# Substitutions in a minibinder against a GIY-YIG domain protein

The target was a GIY-YIG domain-containing protein from a Dehalococcoidia bacterium. Its binding site lay across a set of strands and the adjoining loops and helices, where hydrophobic side chains sat among arginines and lysines.

Target sequence: MARNVYVLLNFTRKERYYGTTEKPVRQRVKEQRSGGTIAIRHWNWARDDIRYRTLATGLPDSKAIEKAHKLESRKPPKGWKTIQTGGR

Starting binder, 74 residues: QVESDLENDVTVADPELLRQLRKKFPDNDTGDDSVFPAPAILGGRLVSIVATIENGKLTAQRSDLERIREALAQ

This is the structural model for those sequences.
């Protein structure tokens, strides 16, 4: 299976979220903007400065999850926090 | 304000660029497999800069690369 790795960066709240998806990342982010992702339900997509980046594409599921886990474990920039999801 | 960047990426293999980024944004992780979020004031406006670093190479959307270069020139 092919799975992509991406990051959401909320500059307003200084929070970052790592995720994986089988969908194009742009499509997944549009879905998250509409709600339904509990870990970021406190984000205000209309007012917050939120950007995203695709970090890897076309990985096997286990490799995408492993990469997300590694990224979540890295020290965030000063003043930022990484939302902990277990690498989902 | 909500920003969604398009994937129109440019990759630059420039060790001096990475060194300058570490000096300009010392609070950011510029190591391998890092995500580099940096707010900057450019032309009197607060902008958000995003890049990724992998294998000693910086990847960013073209507009973010220009913002990086402008920020380093200040």
């Amino acid at each position: 299976m092919a799975r992509n790795v991406y990051v959401l960066l909320n500059f307003t709240r200084k929070e970052r979220y790592y995720g994986t998806t089988e969908k194009p990342v742009r499509q997944r982010v549009k879905e998250q903007r509409s709600g339904g992702t509990i870990a970021i339900r406190h984000w205000n997509w209309a007012r917050d400065d939120i950007r995203y980046r695709t970090l890897a594409t076309g990985l096997p599921d286990s490799k995408a999850i492993e990469k997300a886990h590694k990224l979540e474990s890295r020290k965030p920039p000063k003043g930022w926090k990484t939302i902990q999801t277990g690498g989902r | 304000q909500v920003e969604s960047d398009l994937e129109n990426d440019v990759t630059v293999a420039d060790p001096e660029l990475l060194r300058q980024l570490r000096k300009k944004f010392p609070d950011n992780d510029t190591g391998d497999d890092s995500v580099f979020p940096a707010p900057a004031i450019l032309g009197g406006r607060l902008v958000s800069i995003v890049a990724t670093i992998e294998n000693g190479k910086l990847t960013a959307q073209r507009s973010d690369l220009e913002r990086i270069r402008e920020a380093l020139a200040q």

All structures and effects on binding described here were computed, not measured. Each variant was made from the best binder so far, called the parent, and compared with it.

## 1. Aspartate 9 and glutamine 61

Aspartate 9 and glutamine 61 were both changed to tryptophan. Asp9 had formed a salt bridge with target Arg53, while Gln61 grazed target Arg51 and Arg53. The variant greatly underperformed in silico and could not be placed reliably on the target. Lost charge pairing or added bulk may have been responsible.

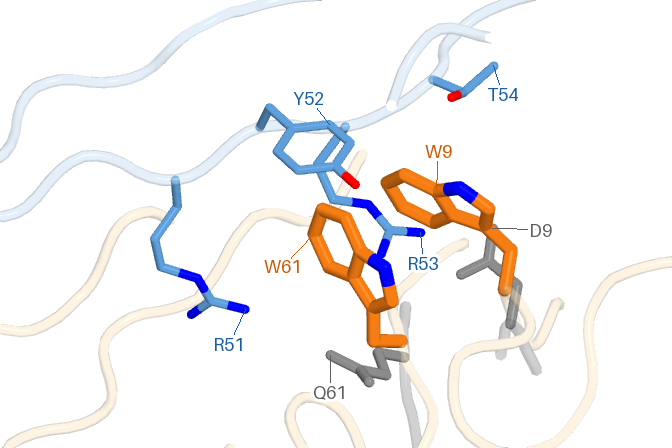
Tryptophans 9 and 61, overlaid on the parent's pose near target Arg51 and Arg53, with old side chains gray, new ones orange and target residues blue. Throughout, dashed lines are the polar contacts of just the one model drawn; the description keeps to bonds found in a majority of the models.

## 2. Serine 4 and aspartate 29

Two loop substitutions were combined: serine 4 to asparagine and aspartate 29 to glutamate. Ser4 had rested against target Tyr52, and Asp29 paired with target Arg74. This was a better predicted binder and became the parent. Asn4 made no lasting contact, but binder Asp5 now met Tyr52, and Glu29 bridged both Arg74 and target Arg16. Glutamate's longer reach may have helped, although neither substitution was tested alone.

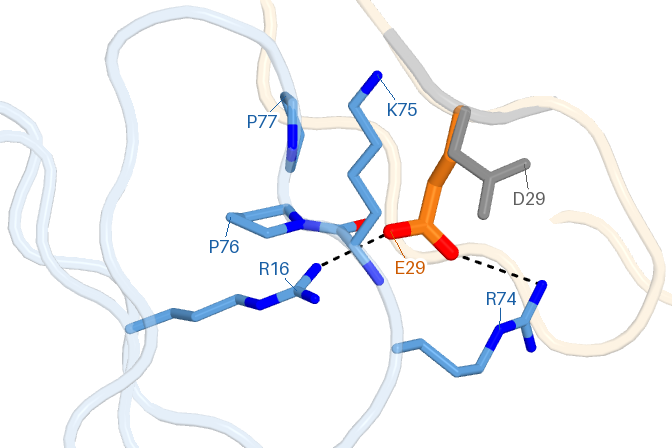
Aspartate 29 to glutamate, with target Arg16 and Arg74.

## 3. Serine 34

Serine 34, in the second strand and only brushing target Arg74, was changed to glycine. The substitution was predicted to be severely damaging, leaving no dependable binding mode. So light a contact hardly explained this; the serine may have supported the binder's local structure.

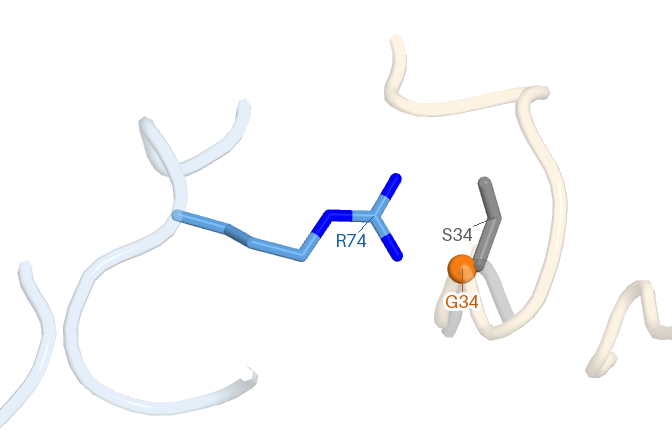
Serine 34 to glycine, beside target Arg74.

## 4. Aspartate 64 and arginine 67

In the second helix, aspartate 64 was changed to threonine and arginine 67 to proline. Both had lain near target Arg51, the first as a salt-bridge partner and the second as a like charge. A far weaker binder was expected, and its placement was uncertain. Any relief of repulsion was probably outweighed by the lost bridge or by proline disrupting the helix.

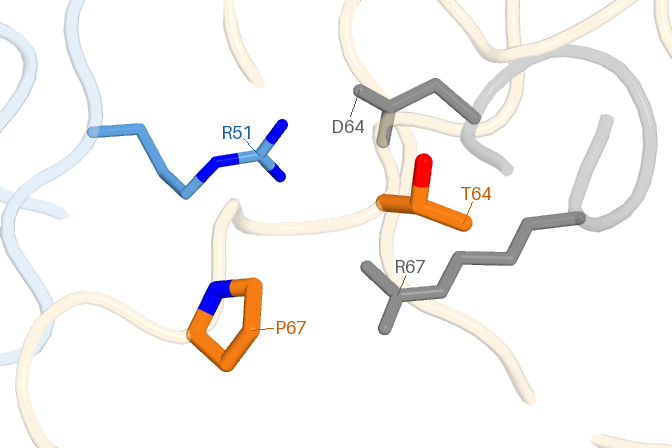
Threonine 64 and proline 67, overlaid on the parent's pose near target Arg51.

## 5. Serine 34 and alanine 38

Serine 34 was changed to alanine and alanine 38 to proline. These strand residues had lightly touched target Arg74 and Phe11, respectively. The pair was predicted to destabilize the complex greatly, and no convincing pose emerged. Alanine, like glycine, lacks serine's hydroxyl, but proline could also have distorted the strand.

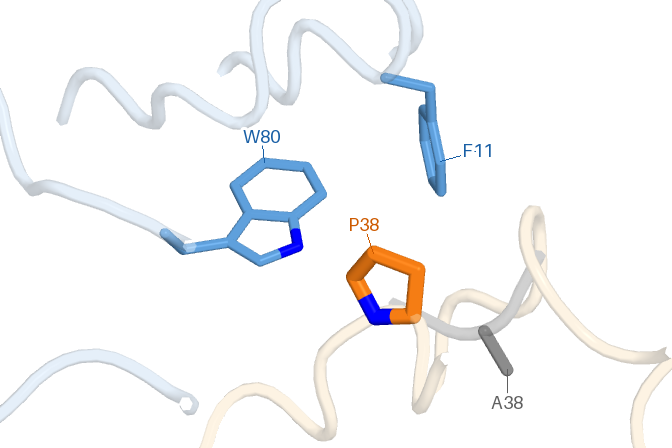
Alanine 38 to proline, near target Phe11 and Trp80.

## 6. Glutamine 61 and aspartate 64

Glutamine 61, at the fringe of target Arg51 and Arg53, was changed to serine, and aspartate 64, paired with Arg51, to proline. The result was a much poorer predicted binder with no settled position. Proline removed the charge and may also have strained the helix.

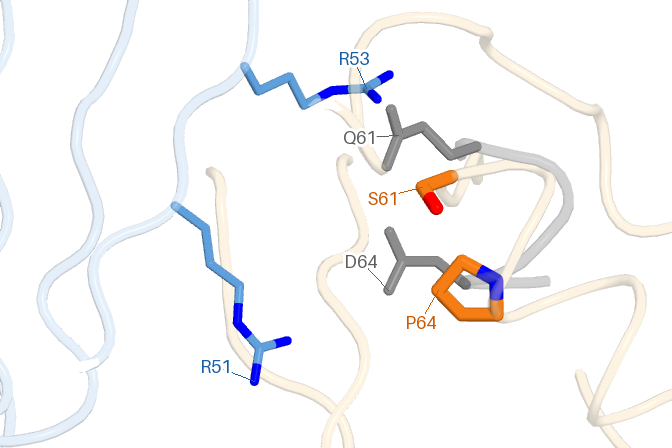
Glutamine 61 to serine and aspartate 64 to proline, near target Arg51 and Arg53.

## 7. Aspartate 64

Aspartate 64, the partner of target Arg51, was changed to isoleucine. In silico, this variant underperformed by a wide margin and had no reliable pose. The single substitution showed that Asp64 itself mattered, probably through its salt bridge, which threonine and proline could not form either.

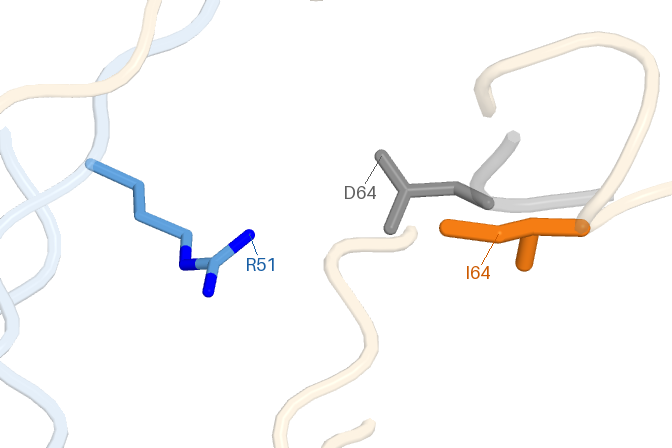
Aspartate 64 to isoleucine, beside target Arg51.

## 8. Leucine 6, alanine 38 and proline 39

The substitutions were leucine 6 to glutamate, alanine 38 to valine and proline 39 to methionine. Leu6 had lain against target Thr54; Ala38 grazed target Phe11, and Pro39 pressed on it. A much stronger binder was expected, and all three were carried forward.

Glu6 kept the packing and added hydrogen bonds to Thr54, including its backbone, while Val38 and Met39 met Phe11 as their predecessors had. Binder Asn4 replaced Asp5 against target Tyr52 and bonded to its backbone; binder Thr52 reached target Arg53, and binder Val50 left Phe11. The new hydrogen bonds plausibly anchored the N-terminal loop, though credit could not be divided among the substitutions.

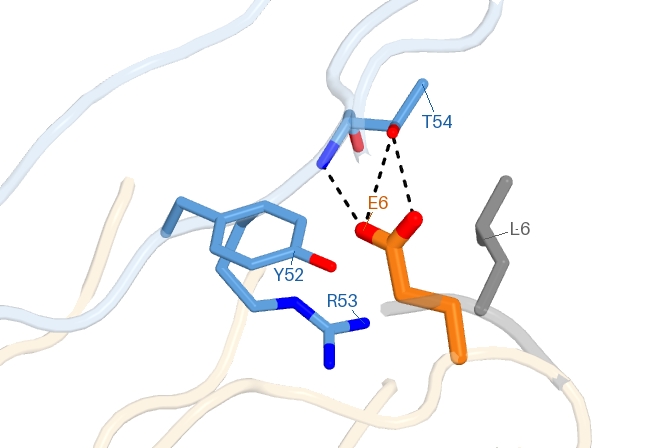
Leucine 6 to glutamate, with target Tyr52, Arg53 and Thr54.

## 9. Asparagine 28

Asparagine 28, a loop residue in slight contact with target Pro77, was changed to glutamate. This was predicted to be highly damaging. Glu28 touched Pro77 just as lightly, so the contacts offered no explanation.

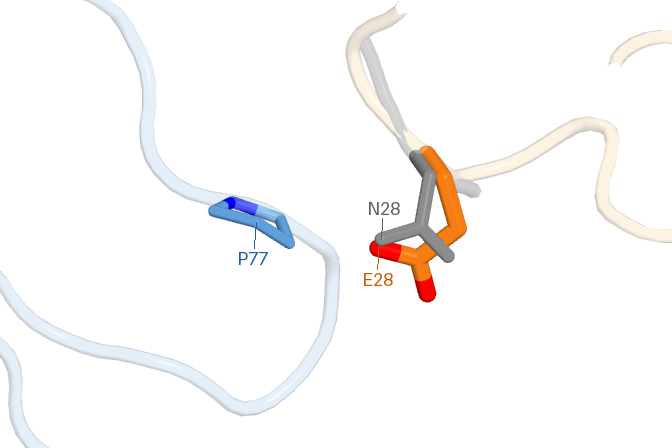
Asparagine 28 to glutamate, beside target Pro77.

## 10. Glutamate 29, proline 37 and glutamine 61

Glutamate 29 was changed to phenylalanine, proline 37 to aspartate and glutamine 61 to threonine. Glu29 had paired with target Arg74, Pro37 nestled among target Leu9, Phe11, Pro77 and Trp80, and Gln61 hydrogen-bonded to target Arg51. The variant fell far below the parent in silico, with no trustworthy pose. Putting a charge in a hydrophobic patch was one likely cause, and losing the salt bridge another.

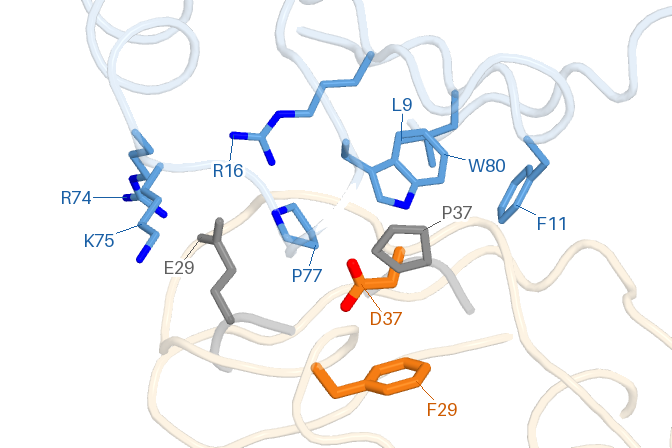
Aspartate 37 and phenylalanine 29, overlaid on the parent's pose near target Phe11, Arg74 and Trp80.

## 11. Serine 48 and alanine 60

Serine 48 was changed to alanine and alanine 60 to lysine. Ser48 had touched target Phe11 and hydrogen-bonded to target Asp49 and, through the backbone, Arg51; Ala60 skimmed target Arg53. Strong destabilization was predicted, and the binding mode became uncertain. Either the missing hydroxyl or a positive charge near Arg53 could have contributed.

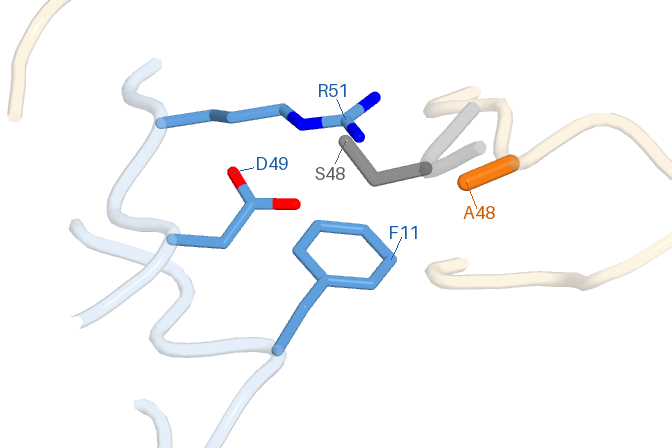
Serine 48 to alanine, with target Phe11, Asp49 and Arg51.

## 12. Aspartate 9 and glutamate 29

Aspartate 9 was changed to serine and glutamate 29 to tyrosine, replacing the salt-bridge partners of target Arg53 and Arg74. The variant was a poorer predicted binder. Ser9 still hydrogen-bonded to Arg53, but Tyr29 found no steady partner. Binder Glu3 gained a bridge to target Arg51, while binder Asp33 lost one to target Lys67. Neutral groups apparently substituted poorly for the charge pairs.

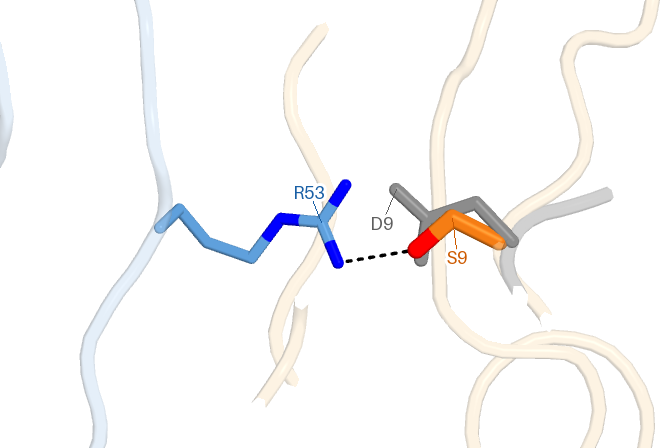
Aspartate 9 to serine, beside target Arg53.

## 13. Isoleucine 49

Isoleucine 49, in the third strand and marginally touching target Phe11 and Arg51, was changed to leucine. The substitution was predicted to be tolerated but brought no clear gain, so the parent stood. Leucine made the same faint contacts, as might be expected of a similar side chain at a peripheral position.

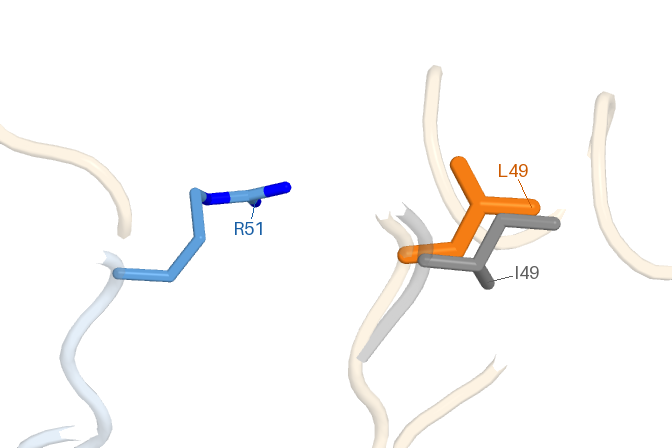
Isoleucine 49 to leucine, near target Arg51.

## 14. Glutamate 6 and aspartate 27

Glutamate 6, hydrogen-bonded to target Thr54, was changed to valine, and aspartate 27, lying against target Lys78, to tyrosine. The variant was expected to be a weaker binder. Tyr27 kept its contact and added a backbone hydrogen bond, whereas Val6 disengaged and binder Asn4 lost its bond to the backbone of target Tyr52. This suggested, without proving, that the loop needed a hydrogen-bonding group at position 6.

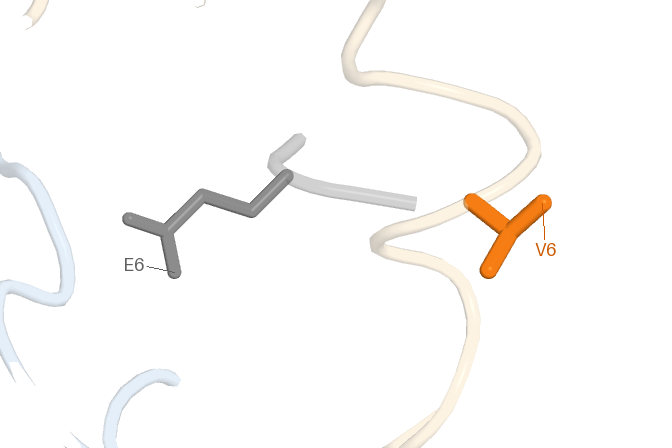
Glutamate 6 to valine, with the parent overlaid on the new pose and no target residue near enough to draw.

## 15. Glutamate 54

Glutamate 54, a third-strand residue with no persistent target contact, was changed to lysine. This variant outperformed the parent in silico and replaced it. The contacts did not account for the gain: Lys54 sat near the like charge of target Lys67, and binder Val35 and Pro37 lost touch with target Leu55 and Leu9, respectively.

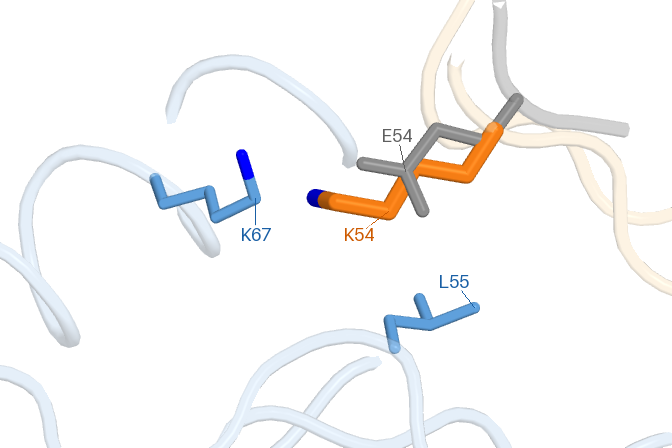
Glutamate 54 to lysine, near target Leu55 and Lys67.

## 16. Valine 35 and isoleucine 49

Valine 35 was changed to aspartate and isoleucine 49 to tryptophan. Val35 had covered target Val7 and Leu9, while Ile49 grazed target Phe11 and Arg51. Together they were predicted to destabilize the complex severely. Asp35 left Val7 but gained a salt bridge to target Arg16 and a hydrogen bond to target Tyr18; Trp49 stayed peripheral. The new bonds may not have repaid the cost of burying a carboxylate, although tryptophan's bulk could also have hurt.

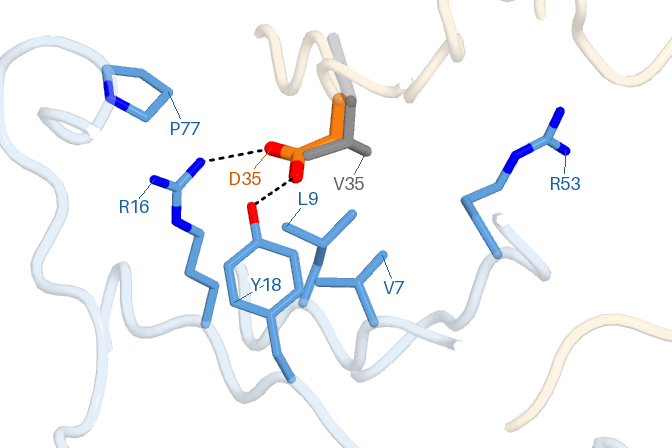
Valine 35 to aspartate, with target Val7, Leu9, Arg16 and Tyr18.

## 17. Threonine 52

Threonine 52, which lay against target Arg53 and Leu55, was changed to aspartate. A far poorer predicted binder resulted, with no well-defined pose. Despite the nearby arginine, aspartate probably suited both the leucine and the binder's strand less well than branched, uncharged threonine.

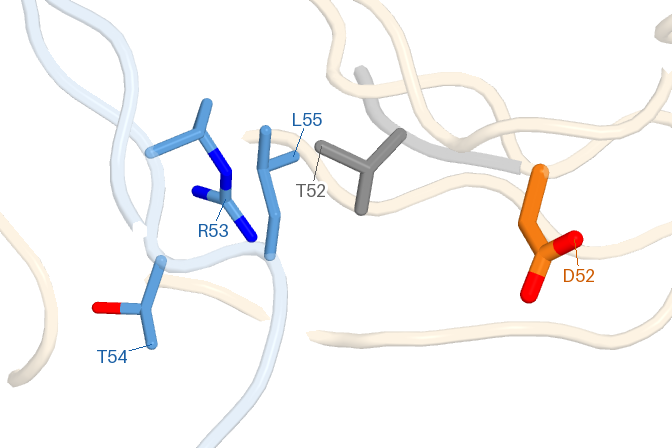
Aspartate 52, overlaid on the parent's pose near target Arg53 and Leu55.

## 18. Asparagine 4 and aspartate 5

Asparagine 4 was changed to aspartate and aspartate 5 to serine. Asn4 had hydrogen-bonded to target Arg51 and Tyr52, while Asp5 had no regular partner. The variant performed about as well as the parent in silico and was not adopted. Both new residues only brushed the target around Tyr52, suggesting that Asn4's bonds were dispensable.

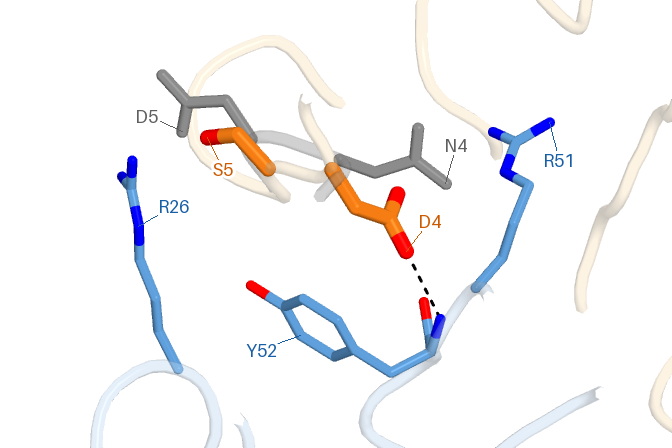
Asparagine 4 to aspartate and aspartate 5 to serine, near target Arg26, Arg51 and Tyr52.

## 19. Glutamate 29

Glutamate 29, paired with target Arg74, was changed to arginine. The charge reversal was predicted to be damaging, and Arg29 made no stable contact. As with phenylalanine and tyrosine, the likely problem was the absence of an acid to pair with Arg74.

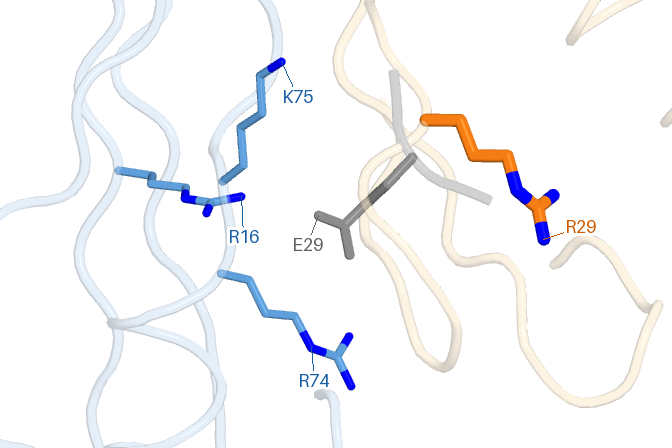
Glutamate 29 to arginine, near target Arg16, Arg74 and Lys75.

## What the target wants from a binder

Variant 15 was the best design, a far better predicted binder than the start, with a confidently modelled interface. It carried Asn4, Glu6, Glu29, Val38, Met39 and Lys54.

Final sequence: QVENDEENDVTVADPELLRQLRKKFPDNETGDDSVFPVMAILGGRLVSIVATIKNGKLTAQRSDLERIREALAQ

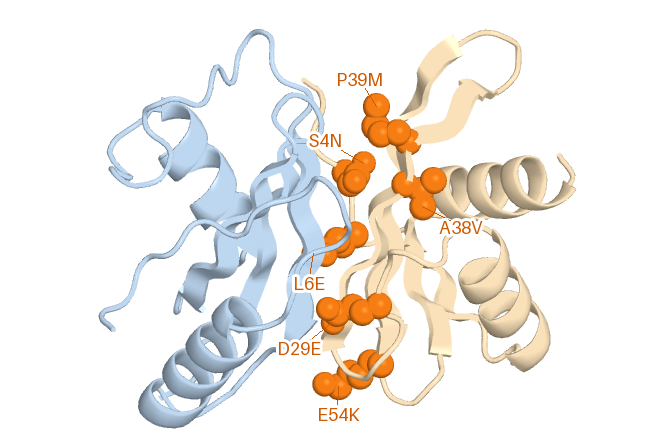
The final complex, with the target pale blue, the binder pale orange and side chains that differ from the start as orange spheres.

The predictions favored a hydrophobic center bordered by acids. Binder Val35, Pro37, Met39 and Val50 covered the target's Val7, Leu9, Phe11, Pro77 and Trp80, and binder Thr52 met target Leu55. Around them, binder Asp9, Glu29, Asp33 and Asp64 paired with target Arg53, Arg74, Lys67 and Arg51, respectively; single substitutions supported the acids at 29 and 64. Hydrogen-bonding side chains appeared to suit binder positions 6 and 48, facing target Thr54 and Asp49. Asn28, Ser34 and Lys54 were also preferred in the binder, for reasons their contacts did not reveal.

Extra negative charge was not favored everywhere: acids at binder positions 28 and 52 were predicted to be very damaging, as were combinations placing them at 35 or 37. The predictions likewise argued against removing the salt-bridging acids and, less directly, against new prolines in the binder's second strand or second helix.